Editing a nanobody against a clostridial DUF1659 protein

The target is a DUF1659 domain-containing protein from Clostridia: MAVANKNSTKLALVLVTGSKEGKATTKTMTLSKIKPSAEDDKIFATAKAIESLLRYPVSSIEKNDNYSLTDM

Starting nanobody, numbered sequentially along its chain: QVQLVESGGGLVQAGGSLRLSCAASGRTLSDYGVGWFRQAPGKERESVAAISFRHGVTHYADSVKGRFTISRDNSKNTVYLQMNSLKPEDTAVYYCAAERFYSGGDISGYAYWGQGTQVTVSS

The two are predicted to dock like this:
């Protein structure tokens, strides 16, 4: 029987840094080592607080979870 | 929740100007992207202009660039759309909307909408 173990959680904030040739330009800011047990509402609130300190607005917030599969 | 109320619509002759206002209540707009959208009878609702309230980053539809200006006033929790050199094709119901992110003109992210205000441009 396979079991998934959550190894890590990373948070990515996609920032709108400008425009070039009519298209938005973006840059991704990544925060590693987020607690795997962190609640999504708290992650979202933290990301919005960080956005308030940045020069650029956030166009998306992404949570990336990594799992390993093991045999029990 | 955020409530949005548009005002400033009306009847104006081609070449004229109007200023639309979008007042927000319930929550400050400081963490929101705010956009103006419009819908003419029988047409899909389309993006006109957008602003990130905190950062002041703006986006305009090509059809309104150079004629319309979006702005905000933090002290009044309000977004404005200054519409100059109006044309009959600008006739539509104009909606104010807000999103938790700043996508510019991407309507799919806008979760909060005003009731709309009619703008009619006669020739």
């Amino acid at each position: 029987m396979a079991v998934a173990n959550k190894n890590s959680t990373k948070l990515a904030l996609v920032l709108v840094t400008g425009s070039k040739e009519g298209k938005a330009t973006t840059k991704t800011m990544t925060l590693s080592k987020i607690k795997p047990s962190a609640e999504d509402d708290k992650i979202f609130a933290t990301a919005k607080a960080i956005e308030s300190l940045l020069r650029y607005p956030v166009s998306s917030i992404e949570k990336n979870d990594n799992y390993s599969l093991t045999d029990m | 929740q955020v409530q949005l109320v548009e005002s400033g619509g009306g009847l104006v002759q081609a070449g004229g100007s109007l200023r639309l206002s979008c007042a927000a209540s319930g929550r400050t707009l400081s963490d929101y992207g705010v956009g103006w959208f419009r819908q003419a009878p029988g047409k899909e609702r389309e993006s006109v202009a957008a602003i990130s309230f905190r950062h002041g980053v703006t986006h305009y539809a090509d059809s309104v660039k150079g004629r319309f200006t979006i702005s905000r006033d933090n002290s009044k929790n309000t977004v404005y759309l200054q519409m100059n050199s109006l044309k009959p094709e600008d006739t539509a119901v104009y909606y104010c909307a807000a999103e938790r992110f700043y996508s510019g003109g991407d309507i799919s992210g806008y979760a909060y909408w005003g009731q709309g205000t009619q703008v009619t441009v006669s020739s």

All structures and binding outcomes here are computed predictions, not measurements.

Round 1. E99D shortens an acidic side chain in the binder's CDR3. The starting design cannot be placed reliably on the target, so E99 has no assignable contacts. The variant is predicted to bind better and becomes the parent sequence. D99 makes no lasting contact with the target, so any effect is probably indirect, perhaps through the shape of the loop.

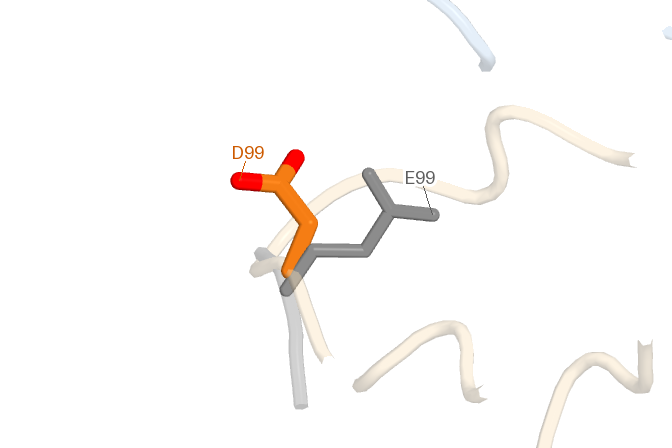
E99D, with no target residue near enough to draw; close-ups show the old side chain in gray, the new in orange and target residues in blue. These views use one predicted model apiece and draw its polar contacts as dashes; only those that persist from model to model count as bonds in the text.

Round 2. F101L replaces a CDR3 ring lying against target F44, V58, S59 and I61. The modelled interaction gets much stronger, and the edit is kept. Leucine gives up V58 but retains the others, suggesting that a compact, branched hydrophobic group fits better between the target's helix and strand.

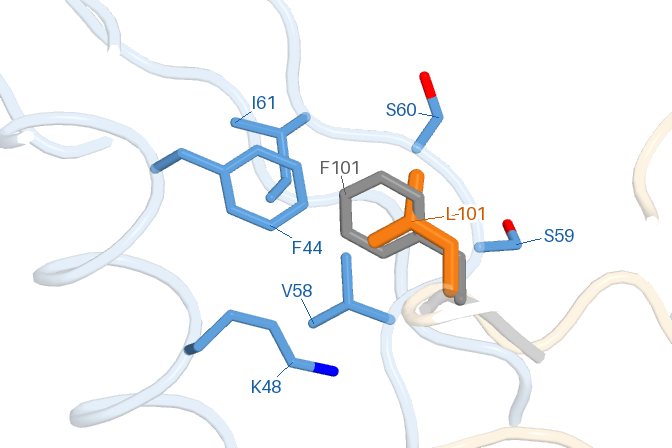
F101L beside target F44, V58, S59 and I61.

Round 3. H55Y and L101R are made together. In CDR2, H55 hydrogen-bonds to the backbone of target E51 and L54 and rests against E51, R55, Y56 and P57; L101 touches target F44, S59 and I61. The pair is predicted to bind far worse and is dropped. No reliable pose emerges. Disrupted hydrogen bonds or a charge on a hydrophobic patch could each be responsible.

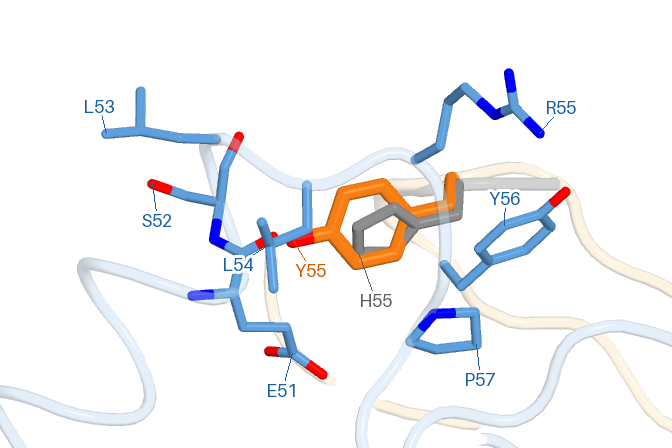
H55Y near target E51, L54 and R55, with the variant overlaid on the earlier pose.

Round 4. L101N puts a polar amide of similar size where leucine meets target F44, S59 and I61. This is predicted to be deleterious, so leucine stays. Asparagine touches only S59, which implies that the nonpolar contact with F44 and I61 matters.

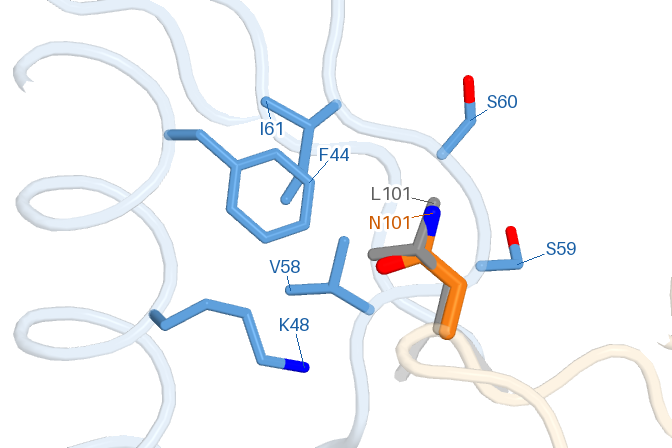
L101N with target F44, S59 and I61.

Round 5. H59L changes a CDR2 residue that just grazes target G22, while G105L changes a CDR3 residue with no persistent target contact. Together they are predicted to be beneficial, and both enter the parent sequence. L59 settles against target S19 and A24, whereas L105 still makes no stable contact. The added packing is a plausible cause, but neither edit is tested alone.

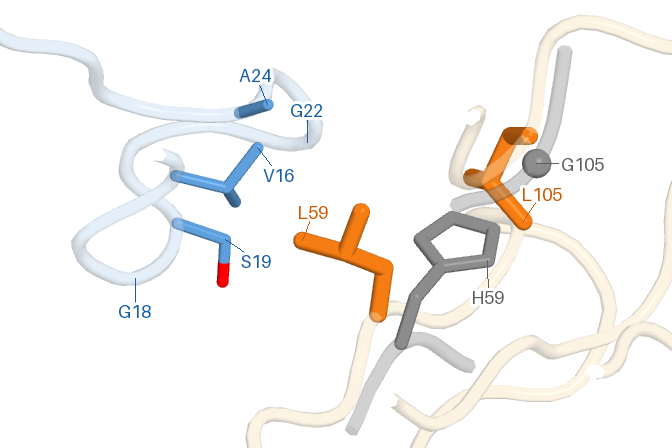
H59L and G105L, with target S19, G22 and A24.

Round 6. V57Y enlarges a CDR2 residue touching target P57. It comes with Y102H in CDR3, where tyrosine lies against target V16 and P57 and forms a backbone-to-backbone hydrogen bond with V58. The modelled interaction gets much weaker, and both edits are discarded. The variant has no dependable pose, so crowding at binder position 57 cannot be distinguished from lost packing at 102.

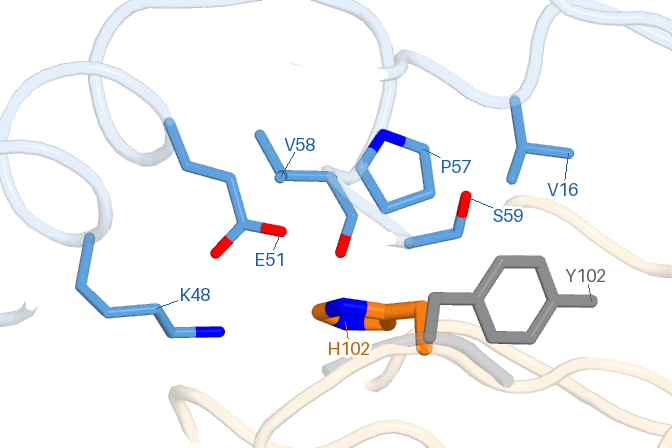
Y102H near target V16, P57 and V58.

Round 7. L59Y and Y102M alter the leucine on target S19 and A24 and the tyrosine on target V16 and P57. This variant is predicted to bind far worse, leaving the parent sequence unchanged. Y59 touches V16 instead of S19 and A24. M102 keeps P57 and the backbone bond to target V58 but loses V16. Either rearrangement may be costly.

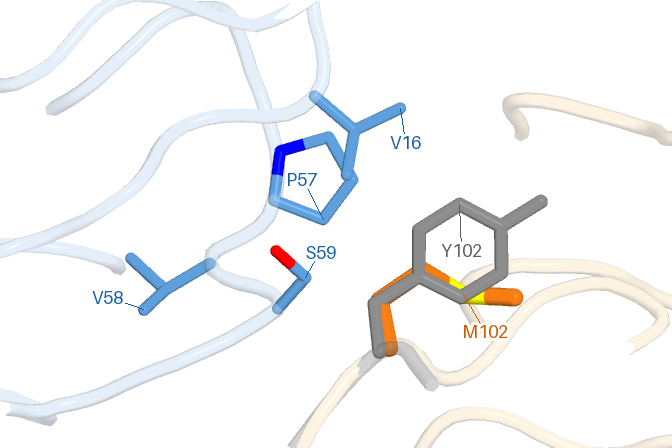
Y102M with target V16, P57 and V58.

Round 8. R54Y and H55F put neighbouring aromatic side chains into CDR2. R54 leans on target S52, and H55 bonds to the backbone of target E51 and L54. The combination is predicted to be strongly deleterious and is set aside. Its placement on the target is uncertain. Phenylalanine cannot make histidine's side-chain hydrogen bonds, a likely penalty, although R54Y may contribute.

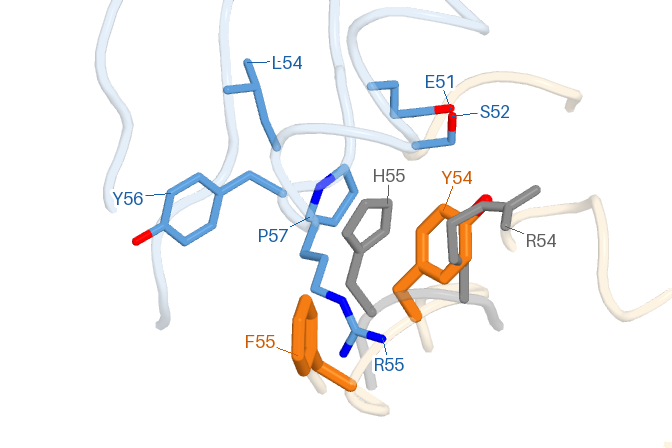
R54Y and H55F near target E51, S52 and L54.

Round 9. S52N enlarges the binder's CDR2 serine, which touches target P57. The modelled interaction gets weaker, and serine is retained. N52 still touches P57, so the contacts do not explain the loss.

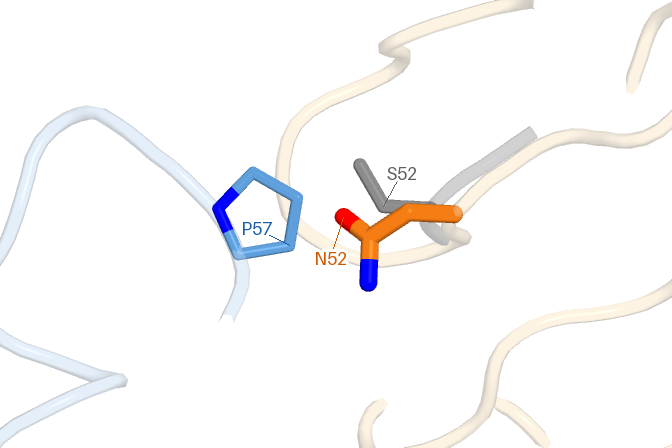
S52N beside target P57.

Round 10. S52M tries a longer, nonpolar side chain at the same contact with target P57. It is predicted to bind worse and is not kept. Methionine also reaches P57. Since both a polar and a nonpolar replacement lose ground, serine's small size may be what suits this position.

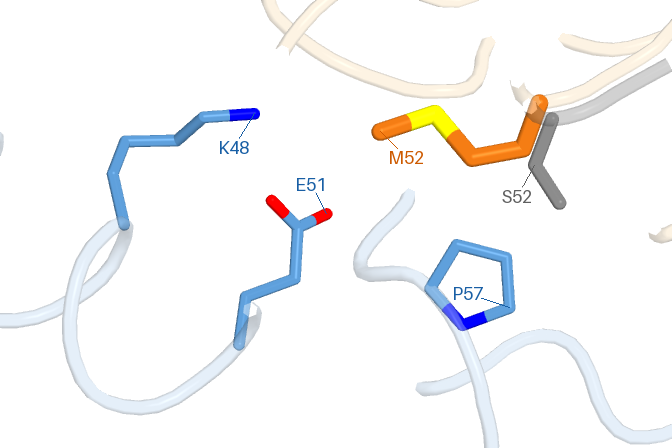
S52M with target K48, E51 and P57.

Round 11. H55T shrinks the histidine bonded to the backbone of target E51 and L54, and L101Y enlarges the leucine on target F44, S59 and I61. The pair is predicted to bind much worse and is rejected. No clear binding arrangement is found. Threonine may be too short to reach the backbone, but the two effects are not separated here.

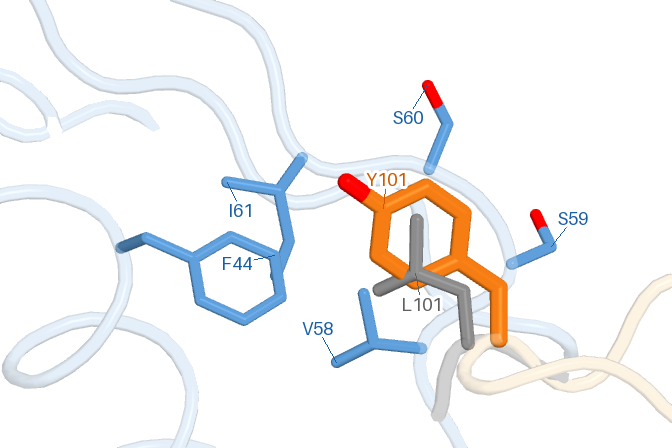
L101Y near target F44, S59 and I61.

Round 12. H55Y is now made alone, replacing the histidine that sits against target E51 and R55 to P57 and bonds to the nearby backbone. The edit is predicted to be strongly deleterious, so H55 remains. The pose shifts, carrying Y55 over to target V58, S59, S60 and I61. Binder R54 also loses target S52, and binder L59 loses target S19. Histidine's size and hydrogen-bonding geometry appear to anchor the nanobody, and this edit could by itself account for round 3.

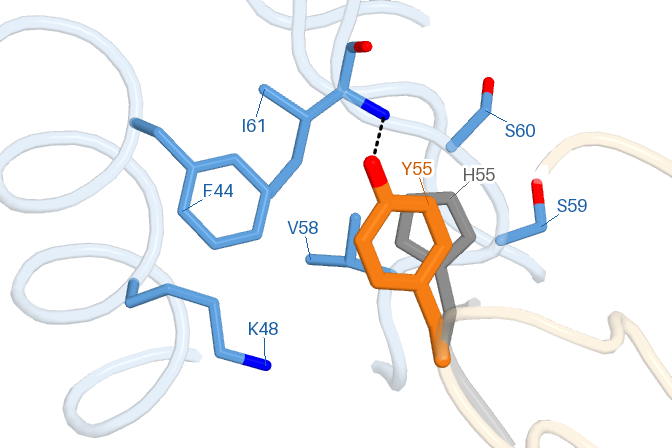
H55Y near target V58, S59, S60 and I61, with the old binder overlaid on the new pose.

Round 13. V57L adds a carbon to the binder's valine on target P57. The change is predicted to be neutral, and the parent sequence keeps valine. Leucine holds P57 and also reaches target V16, T17 and G18. There is evidently room for it, but a wider contact need not improve predicted binding.

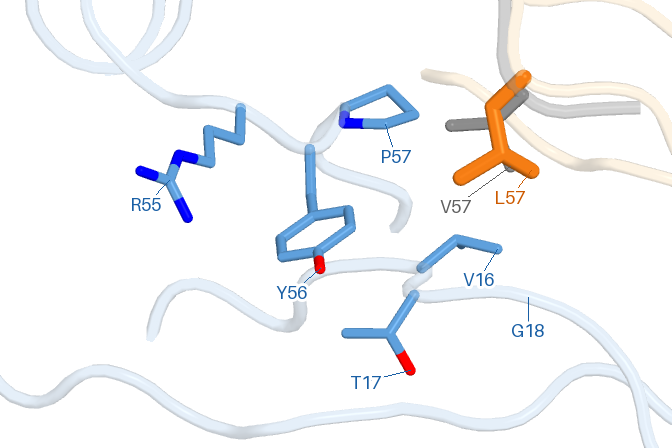
V57L with target V16, T17, G18 and P57.

Round 14. R100Y replaces a CDR3 arginine that lies on target F44 and hydrogen-bonds through its backbone to K48. The modelled interaction stays about the same, and the edit is not adopted. Tyrosine preserves both interactions and adds packing against K48. A backbone bond can survive a change of side chain, which may explain the tolerance.

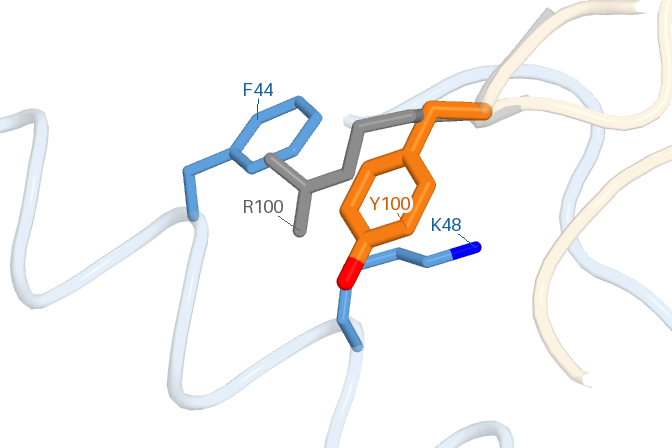
R100Y beside target F44 and K48.

Round 15. L59F and L101T replace two leucines, one on target S19 and A24, the other on target F44, S59 and I61. The variant is predicted to bind far worse, and both leucines stay. F59 trades S19 for V16, and T101 loses F44. Elsewhere, binder H55 loses its bond to target E51, and Y102 loses target V16. The disturbance seems to spread across the interface, though its source cannot be pinned on either edit.

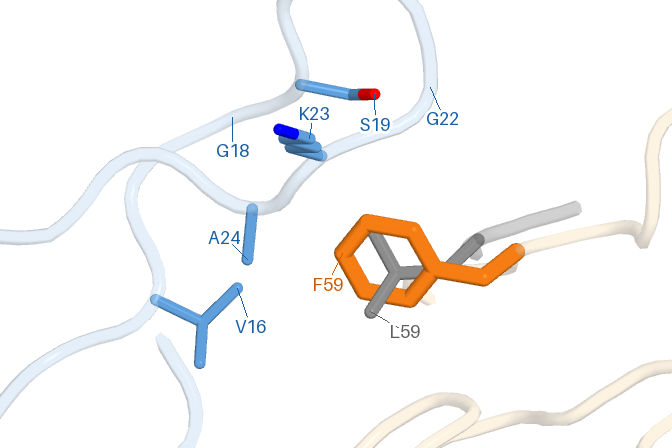
L59F near target V16, S19 and A24.

Round 16. H55Y is paired with L101G, changing the histidine bonded to target E51 and L54 and removing the side chain on target F44, S59 and I61. The modelled interaction gets far weaker, and neither edit is carried forward. There is no trustworthy pose. Because H55Y is so costly alone, this says little about glycine.

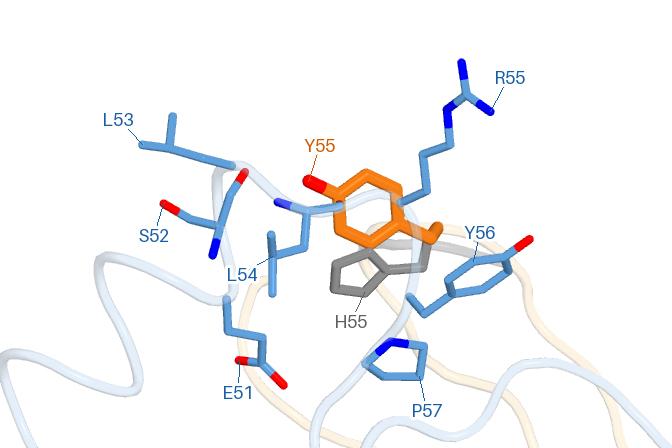
H55Y near target E51, L54 and P57, with the variant overlaid on the earlier pose.

Round 17. Y102Q exchanges the ring on target V16 and P57 for a flexible amide. This is predicted to be strongly deleterious, so tyrosine is retained. Q102 keeps P57 and the backbone bond to target V58, packs against V58 and gains a hydrogen bond to target E51, but loses V16. The new bond apparently cannot replace the ring's packing, consistent with the poor results of the histidine and methionine variants.

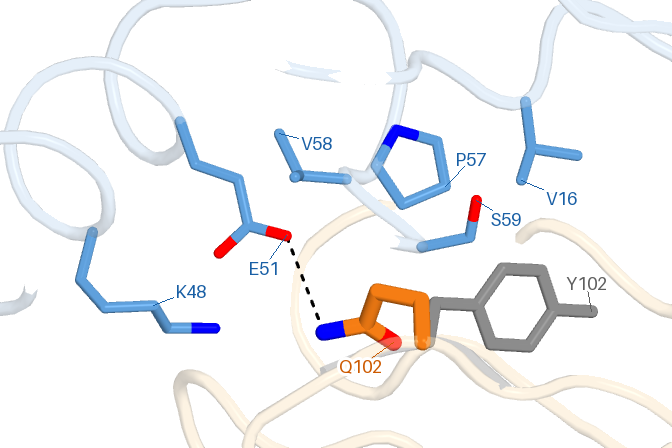
Y102Q with target V16, E51, P57 and V58.

Round 18. D31S removes a CDR1 acid that sits near the like-charged target E51, touches K48 and bonds to it through the backbone. It is combined with L101Y at the contact with target F44, S59 and I61. The pair is predicted to bind worse and is dropped. S31 keeps the bond but no longer packs on K48, while Y101 adds target V58 and S60. As round 2 suggests, a ring may fit less well than leucine, but D31S could share the cost.

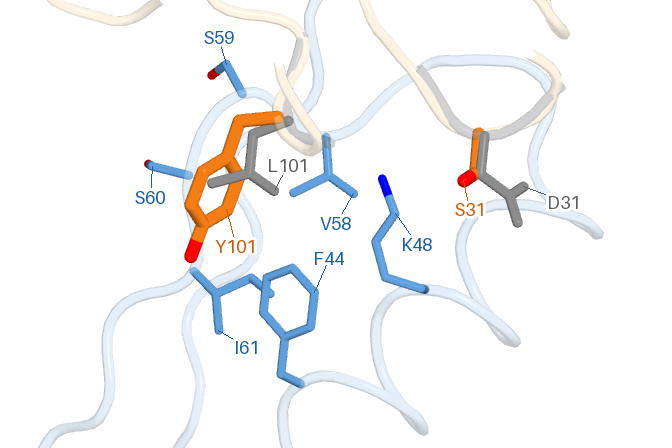
D31S and L101Y with target F44, K48, S59 and I61.

The best design is the parent sequence established in round 5, carrying E99D, H59L, F101L and G105L. It is predicted to bind far better than the starting nanobody, and its interface is modelled with confidence.

Final sequence: QVQLVESGGGLVQAGGSLRLSCAASGRTLSDYGVGWFRQAPGKERESVAAISFRHGVTLYADSVKGRFTISRDNSKNTVYLQMNSLKPEDTAVYYCAADRLYSGLDISGYAYWGQGTQVTVSS

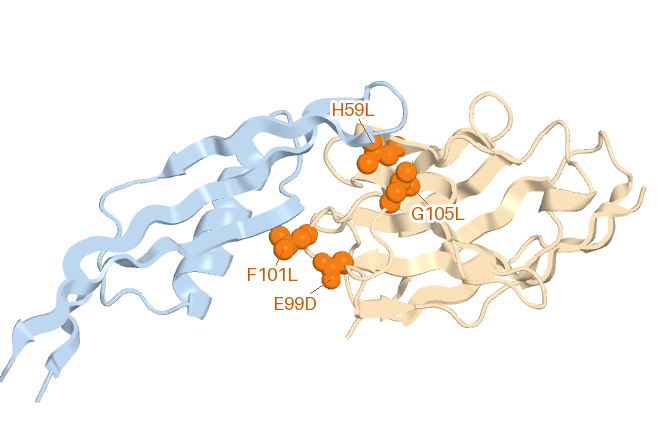
The final complex, with the target pale blue, the binder pale orange and side chains that differ from the start as orange spheres.

Against this target, the predictions favor three main binder side chains: histidine at 55 to hydrogen-bond with the backbone of target E51 and L54, leucine at 101 for the hydrophobic patch around target F44 and I61, and tyrosine at 102 to span target V16 and P57. Around them, they favor a small serine at binder position 52 and valine or leucine at 57, both against target P57. Position 100 accepts arginine or tyrosine. Aspartate at 99 helps without direct contact, while leucines at 59 and 105 are supported only as a pair.

The models argue against tyrosine at 55, a polar amide at 101 or 102, a ring at 101 and larger residues at 52. Aromatic replacements at 57 and 59 are suspect, although they appear only alongside other edits. Extra contacts alone do not improve predicted binding; the fit of the central side chains seems to matter more.